Researcher: The target is a response regulator receiver domain-containing protein from Pelagibacterium luteolum.

Target sequence: MIRVLYVEDESLLAISVEEVMESEGYRVQLAHDGDEGLELASSFNPQIIVTDYMMPRLDGLSMVRKLREAGVTVPVIVTTAVPEESLSPELQEQYDIYLGKPFTDAEIIDALRRFNVTV

Starting minibinder: SPFAAYANMTRAEIMERLAEIRRRMESEAEYRIARSSSPEDVARAIYKFRVMWQQVEARMYRRMAAQ

Structure prediction before any mutation:
Amino acid sequence: MIRVLYVEDESLLAISVEEVMESEGYRVQLAHDGDEGLELASSFNPQIIVTDYMMPRLDGLSMVRKLREAGVTVPVIVTTAVPEESLSPELQEQYDIYLGKPFTDAEIIDALRRFNVTV
Amino acid sequence: SPFAAYANMTRAEIMERLAEIRRRMESEAEYRIARSSSPEDVARAIYKFRVMWQQVEARMYRRMAAQ
């Protein structure tokens, strides 16, 4: 099963989206903030990261930048209500797919399937 | 599809998973309510639980019906 780290601080939304991904055969680990995301990236060894952007303390794209600096190169989907065109070029380099909130079940699954990840 | 987790599950197994998701969501809502500082925050937590649970439940039943 492809391993997905899902970083989202809204717990009920996180559980709902986790269910969507698990129903499509992904193995999902939740992280509830960017610091937990950093910790779990090493222990869970994800093949894909899905992260919210606007989170308190450590935001999702700053988390990804730290992971990249540590040599983590896995594909990243950013989920956010912030328009993509308002993100700086430096922020846009941290993710591979932008997924605007609100997104549908099909949209998150289609985004995950765009990556050519080996099991 | 080798990634379709529900393709190999019985109806009973799917219902057990649905019940477990319900318990997780109830626990999170109860935790949030216990830490709420106002009646408005309590009402919001209850409303969010209802909306999110209804979406999960509806999704699960649609998937079972499509099998």

Modeller: All structures and binding outcomes here are predicted by a model, not measured.

Researcher: What does V56A/R59K, in the binder's second helix, do?

Modeller: It gives a far poorer predicted binder. In the starting design, V56 rests against target S16, while R59 hydrogen-bonds to that serine, touches target V20 and forms salt bridges with target E19 and D105. The variant has no reliable pose. Lysine keeps the charge but lacks arginine's broad hydrogen-bonding group, and alanine offers less surface, so either swap could matter. The start remains the running best.

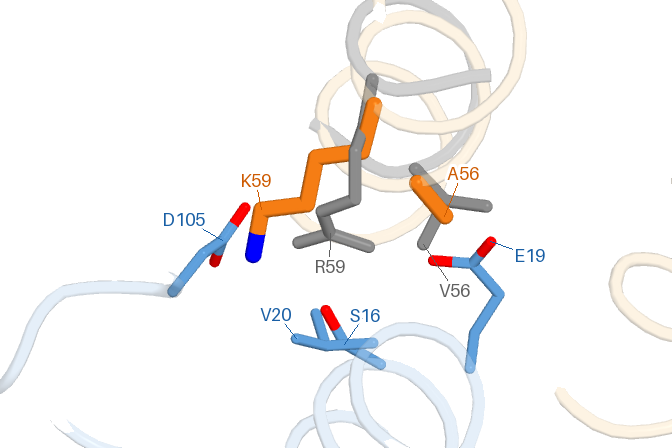
R59K and V56A laid onto the earlier pose, with old side chains gray, new ones orange, and target S16, E19, V20 and D105 blue. In every panel, a dashed line is a polar contact in that particular model; the text counts only contacts that most of the models share.

Researcher: And F3E/R59N?

Modeller: That variant is far less likely to bind, by the model, and cannot be placed with confidence. F3, in the binder's opening loop, only grazes target S23 and E24. I suspect the short, neutral asparagine, which cannot replace R59's salt bridges, though the swaps are not separated.

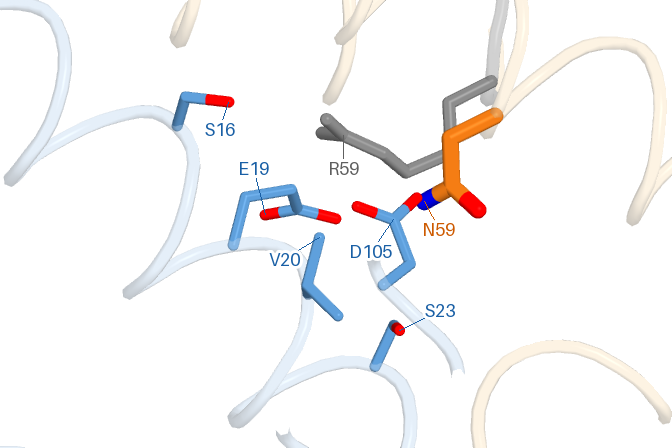
R59N with target S16, E19, V20, S23 and D105.

Researcher: How about Y6F/R24L, in the loop and first helix?

Modeller: A much poorer predicted binder, with no dependable pose. Binder Y6 hydrogen-bonds to target E19 and lies against target S23; phenylalanine keeps the ring but drops the hydroxyl. Binder R24 leans on target I15 and pairs with target E18, whose charge leucine cannot match. Each swap removes a polar interaction, which may explain the loss.

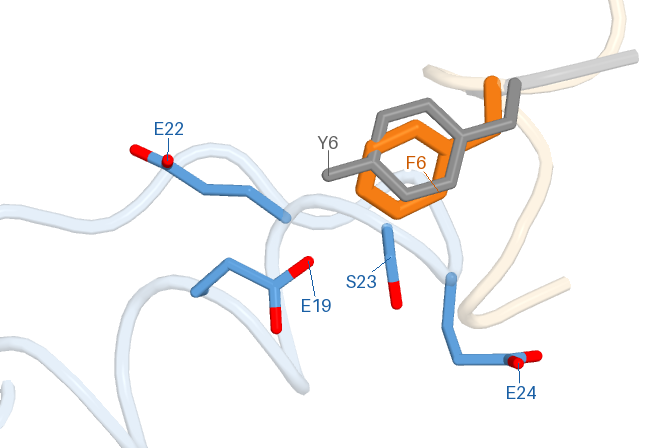
Y6F laid onto the earlier pose, near target E19, E22, S23 and E24.

Researcher: What happens with M25K/V56T?

Modeller: By the model, binding becomes far less likely. M25, in the binder's first helix, nestles against target L12, I15 and S16, and binder V56 meets the same serine. No convincing pose emerges. Putting a charge on that largely hydrophobic patch is plausibly costly, and threonine adds more polarity nearby.

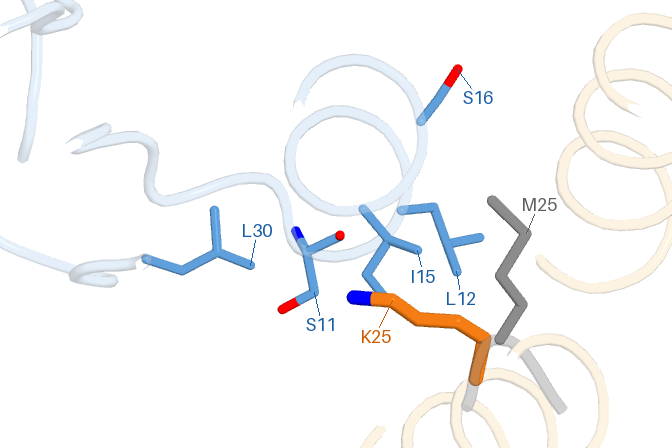
M25K laid onto the earlier pose, with target S11, L12, I15 and S16.

Researcher: What about A5M/R17Y?

Modeller: It is a far poorer predicted binder than the start. Binder A5 just brushes target E22, S23 and G25, while R17, in the first helix, forms a salt bridge with that E22. Tyrosine gives up the charge and methionine adds bulk to the loop, but the placement is too uncertain to show what either does.

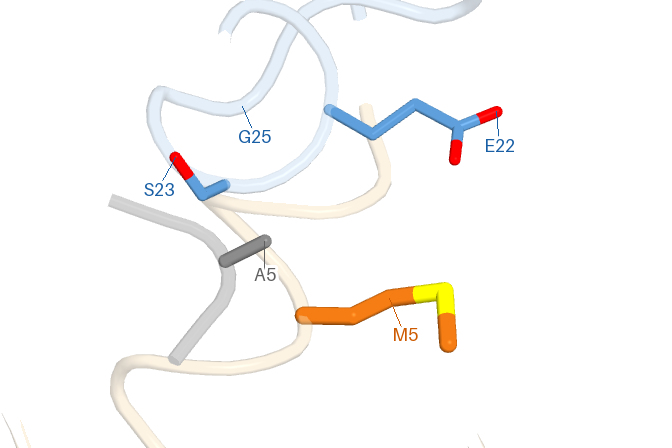
A5M laid onto the earlier pose, beside target E22, S23 and G25.

Researcher: How does F3D/R63Y fare?

Modeller: It is less likely to bind, by the model. Binder D3 skims target S23 and E24 much as F3 does. R63, late in the second helix, has a salt bridge to target E19 and a hydrogen bond to target S23, whereas Y63 here hardly reaches the serine. Losing those bonds may account for the decline in this setting.

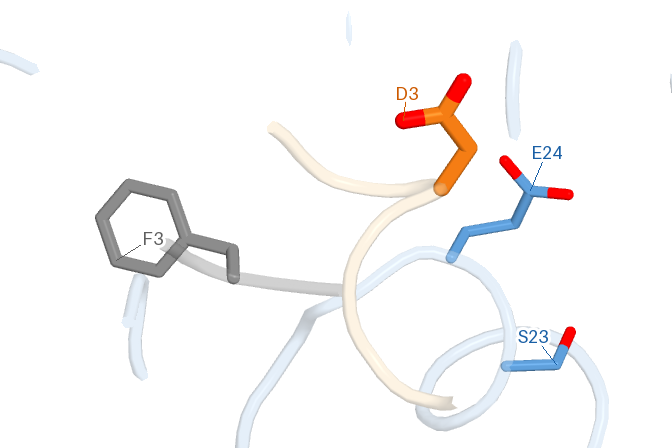
F3D near target S23 and E24, with the old binder laid onto the new pose.

Researcher: And R17K/R24K, both in the first helix?

Modeller: The result is a poorer predicted binder, and it sits differently on the target. The arginines' salt bridges to target E22 and E18 give way to new ones. Binder K17 pairs with target E10 and touches L12, while binder K24 pairs with target E8 and D9 but approaches the like charge of target K101. Keeping both charges is apparently not enough to hold the original arrangement.

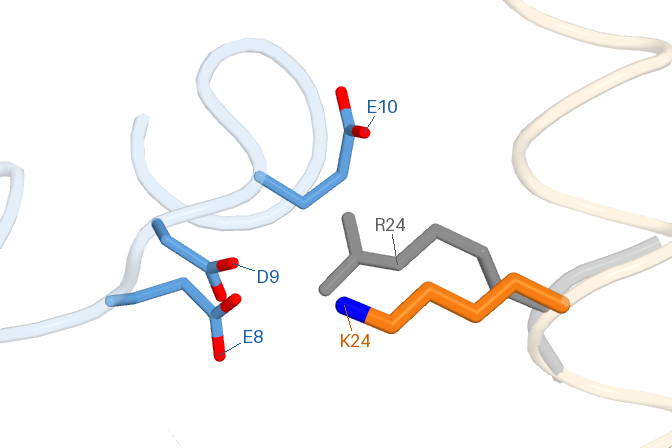
R24K with target E8, D9 and E10, the old binder laid onto the new pose.

Researcher: What comes of F3Y/R59Q?

Modeller: The model makes it far less likely to bind and finds no trustworthy pose. Tyrosine keeps an aromatic ring at a marginal loop position. Glutamine can hydrogen-bond, but has no charge for target E19 and D105, which again suggests that binder R59's salt bridges matter.

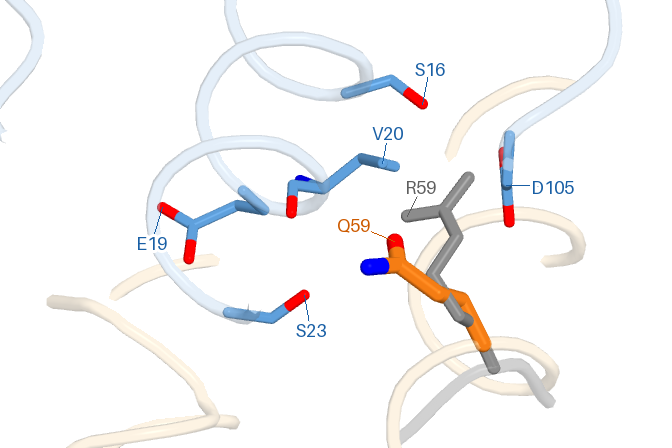
R59Q with target S16, E19, V20, S23 and D105.

Researcher: What does E28K/R59Y give?

Modeller: A far poorer predicted binder, whose position is unresolved. E28, in the binder's first helix, touches target S11 and hydrogen-bonds to it. Lysine reverses the charge and its side chain cannot accept a hydrogen bond, while tyrosine removes the positive charge at binder position 59. Either could be responsible.

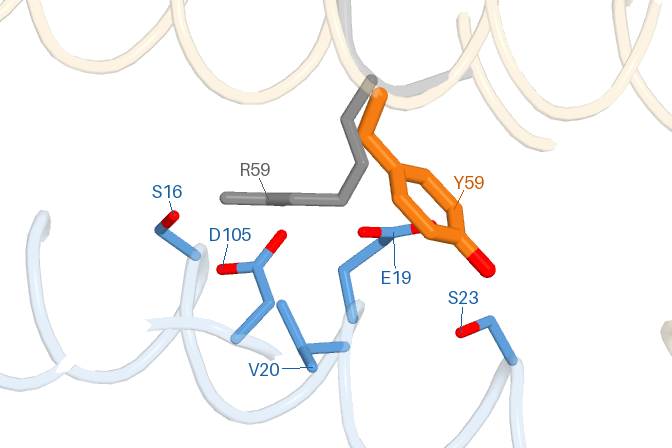
R59Y laid onto the earlier pose, with target S16, E19, V20 and D105.

Researcher: How about Y6I/M60I?

Modeller: That pair is much less likely to bind, by the model. Both original residues meet target E19, Y6 through a hydrogen bond and M60, from the second helix, through packing. The variant lacks a clear pose. Isoleucine has no hydroxyl and branches close to the backbone, so it may fit poorly around that glutamate from either side.

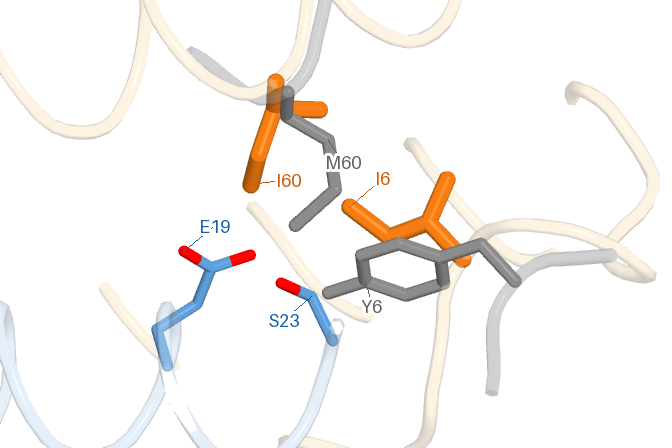
Y6I and M60I with target E19 and S23.

Researcher: And F3M/E28Q?

Modeller: It comes out a far poorer predicted binder, with no secure placement. Glutamine could in principle keep binder E28's hydrogen bond to target S11, and binder F3 makes little contact to begin with. The contacts do not explain so large a drop.

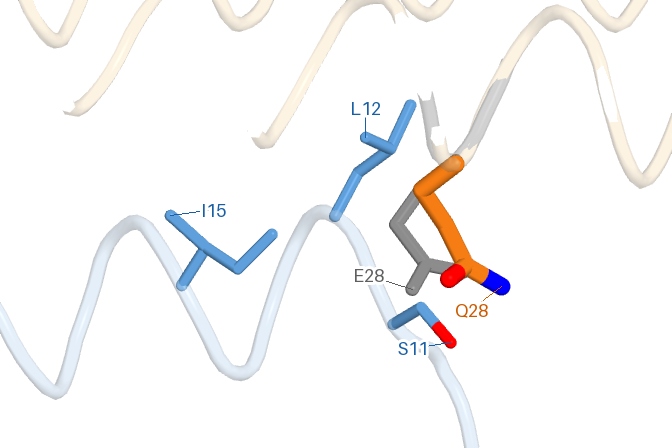
E28Q laid onto the earlier pose, near target S11, L12 and I15.

Researcher: What about V56Q/R63T, in the second helix?

Modeller: Binding is far less likely, by the model, and the pose is uncertain. Glutamine puts a longer, polar side chain where valine fits against target S16. Threonine is uncharged and probably too short to replace binder R63's bonds to target E19 and S23.

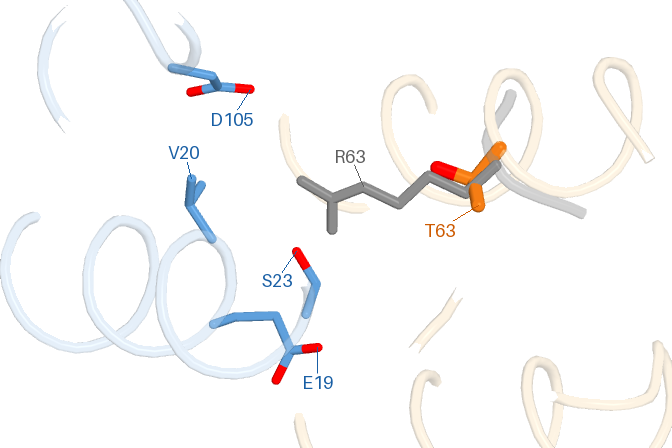
R63T with target E19, V20, S23 and D105.

Researcher: How does K48R/R59K compare?

Modeller: It is a poorer predicted binder than the start. K48, in the binder's second helix, forms a salt bridge with target E10, and binder R59 does so with target E19 and D105. Both charges survive, yet no reliable pose does, suggesting that side-chain shape matters at one or both positions.

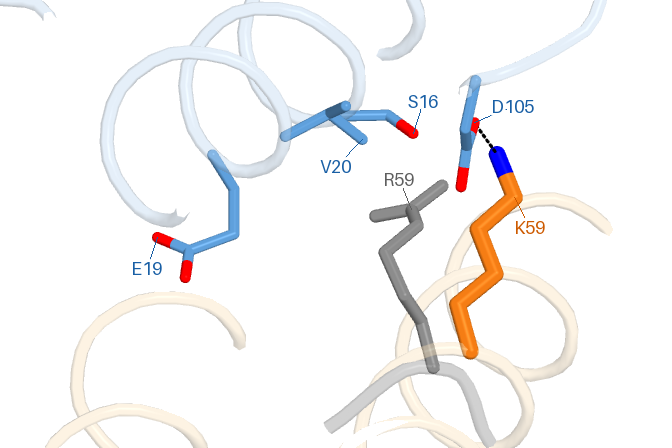
R59K with target S16, E19, V20 and D105.

Researcher: What happens with R17M/V56E?

Modeller: By the model, it is far less likely to bind, and its placement is doubtful. Methionine cannot keep binder R17's salt bridge to target E22. Glutamate replaces the valine on target S16, bringing negative charge near target E19. Both swaps make the binder less positive, which probably suits this acidic surface badly.

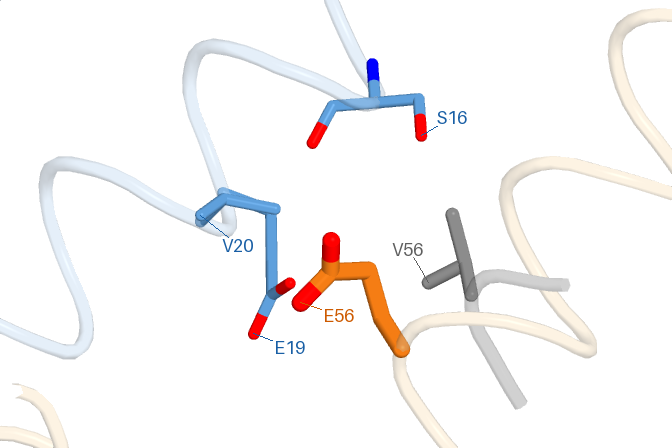
V56E laid onto the earlier pose, with target S16, E19 and V20.

Researcher: And A5E/M25S?

Modeller: A much poorer predicted binder, without a settled pose. Serine is small and polar, so it is unlikely to cover target L12 and I15 as binder M25 does. The new loop glutamate could also be repelled by target E22. The running best is still the starting design.

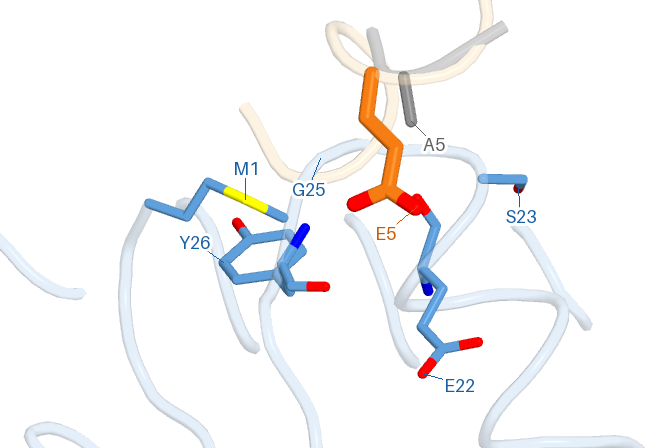
A5E laid onto the earlier pose, near target E22, S23, G25 and Y26.

Researcher: What does M60F/R63Y do?

Modeller: It makes a better predicted binder and becomes the running best. Binder F60 lies against target E19, as methionine did, while Y63 has no consistent contact. Elsewhere, binder A4 gains a backbone-to-backbone hydrogen bond with target S23, and target E19 gains a salt bridge to binder R17 while losing those to R59 and R63. Since R63Y also appears in a poorer variant, the phenylalanine or the rearranged contacts may be helping, but neither swap is isolated.

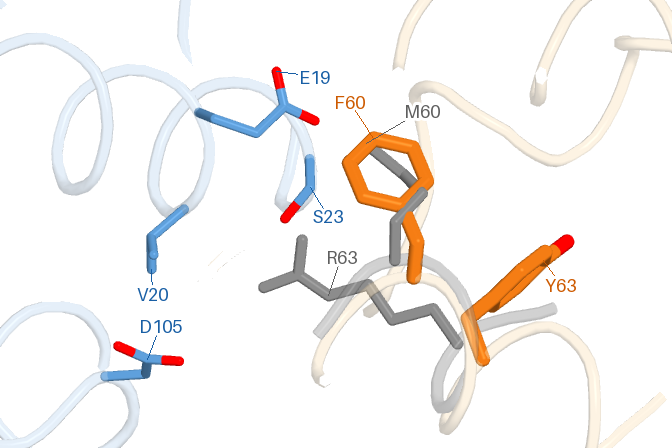
R63Y and M60F with target E19, V20, S23 and D105.

Researcher: On that background, how does E28D/K48L fare?

Modeller: It is far less likely to bind than the running best, by the model, and has no credible pose. Aspartate keeps binder E28's charge but may fall short of target S11. Binder K48 here rests on target E10 and L12 and forms a salt bridge with the glutamate, which leucine cannot do. Neither swap is kept.

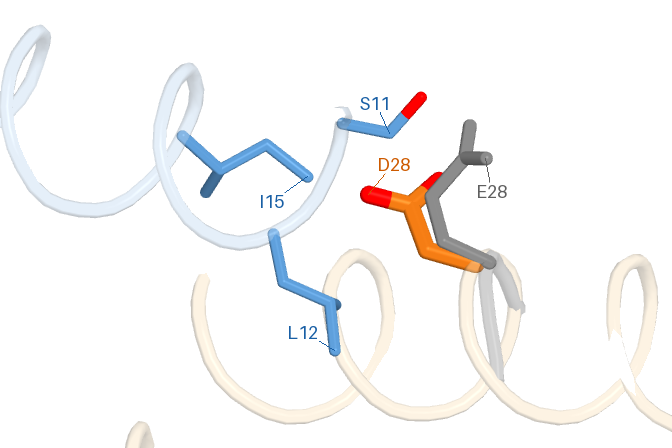
E28D laid onto the earlier pose, near target S11, L12 and I15.

Researcher: What about M25W/R59L?

Modeller: That is a far poorer predicted binder. In the running best, M25 covers target L12 and I15, and R59 touches target V20 and pairs with target D105. The variant adopts another pose, in which neither new residue keeps a stable contact. Tryptophan may be too bulky despite being hydrophobic, and leucine offers no charge. The running best stands.

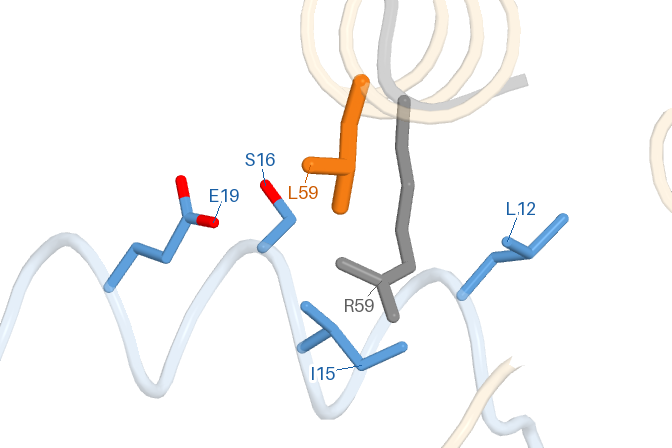
R59L with target L12, I15, S16 and E19, the old binder laid onto the new pose.

Researcher: And F3D/R17K?

Modeller: This variant is more likely to bind, by the model, and both swaps are kept. Binder D3 makes no lasting contact. Binder K17 pairs only with target E22, where arginine also engaged target E19. That E19 regains its salt bridge to binder R59 and gains a hydrogen bond and packing from binder Y63, although binder A4's backbone bond is lost. Lysine may free E19 for the second helix. Each swap also appears in a poorer variant, so any benefit seems to depend on the surrounding sequence.

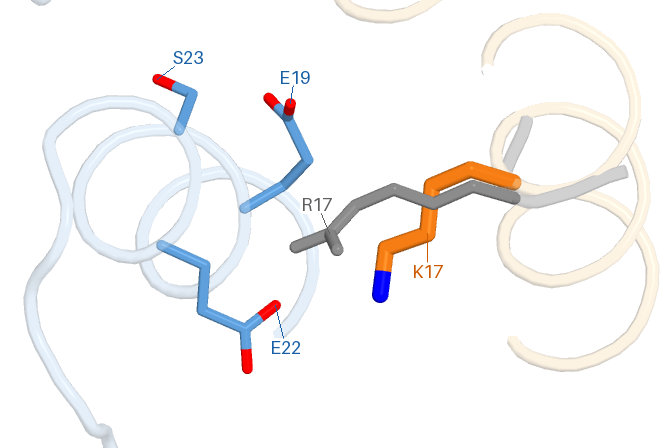
R17K with target E19, E22 and S23.

Researcher: Which design is best overall?

Modeller: The one carrying F3D/R17K/M60F/R63Y. It is a far better predicted binder than the start, with a confidently modelled interface.

Final sequence: SPDAAYANMTRAEIMEKLAEIRRRMESEAEYRIARSSSPEDVARAIYKFRVMWQQVEARFYRYMAAQ

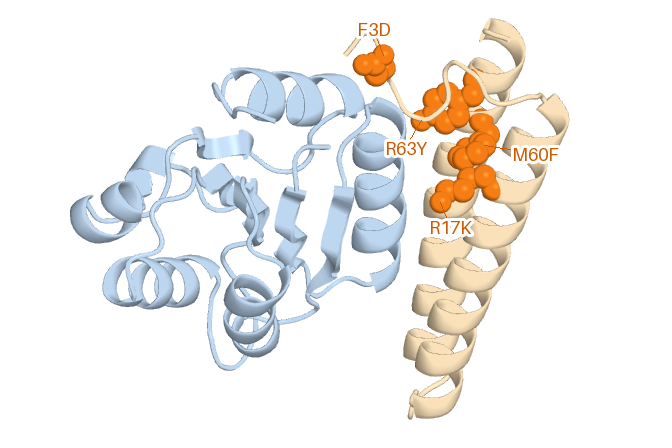
The whole final complex, with the target pale blue, the binder pale orange and the side chains changed by F3D/R17K/M60F/R63Y as orange spheres.

Researcher: What does this target want from a binder?

Modeller: The predictions favor hydrophobic packing along a target helix, surrounded by positive charges. Binder M25 covers target L12 and I15, binder M52 covers L12 and L13, and binder V56 sits on S16. The binder's K17, R24 and K48 pair with target E22, E18 and E10, respectively. Arginine is favored at binder position 59, where it links target S16, E19 and D105; every variant replacing it fares worse, though always alongside another swap.

Target E19 is a hub, packed by binder I21 and F60 and hydrogen-bonded by binder Y6 and Y63. Target S23 takes hydrogen bonds from binder Y63 and the backbone of A5, while at the other end binder E28 bonds to target S11. Binder position 3 contributes little direct contact.

As far as paired swaps can show, the predictions argue against polar or very bulky residues at binder position 25, replacing V56, Y6 or E28, and stripping positive charge from positions 17, 24, 48 or 59. They favor lysine at 17 and tyrosine at 63 in combination with F60 and D3, and give no assurance that either would help alone.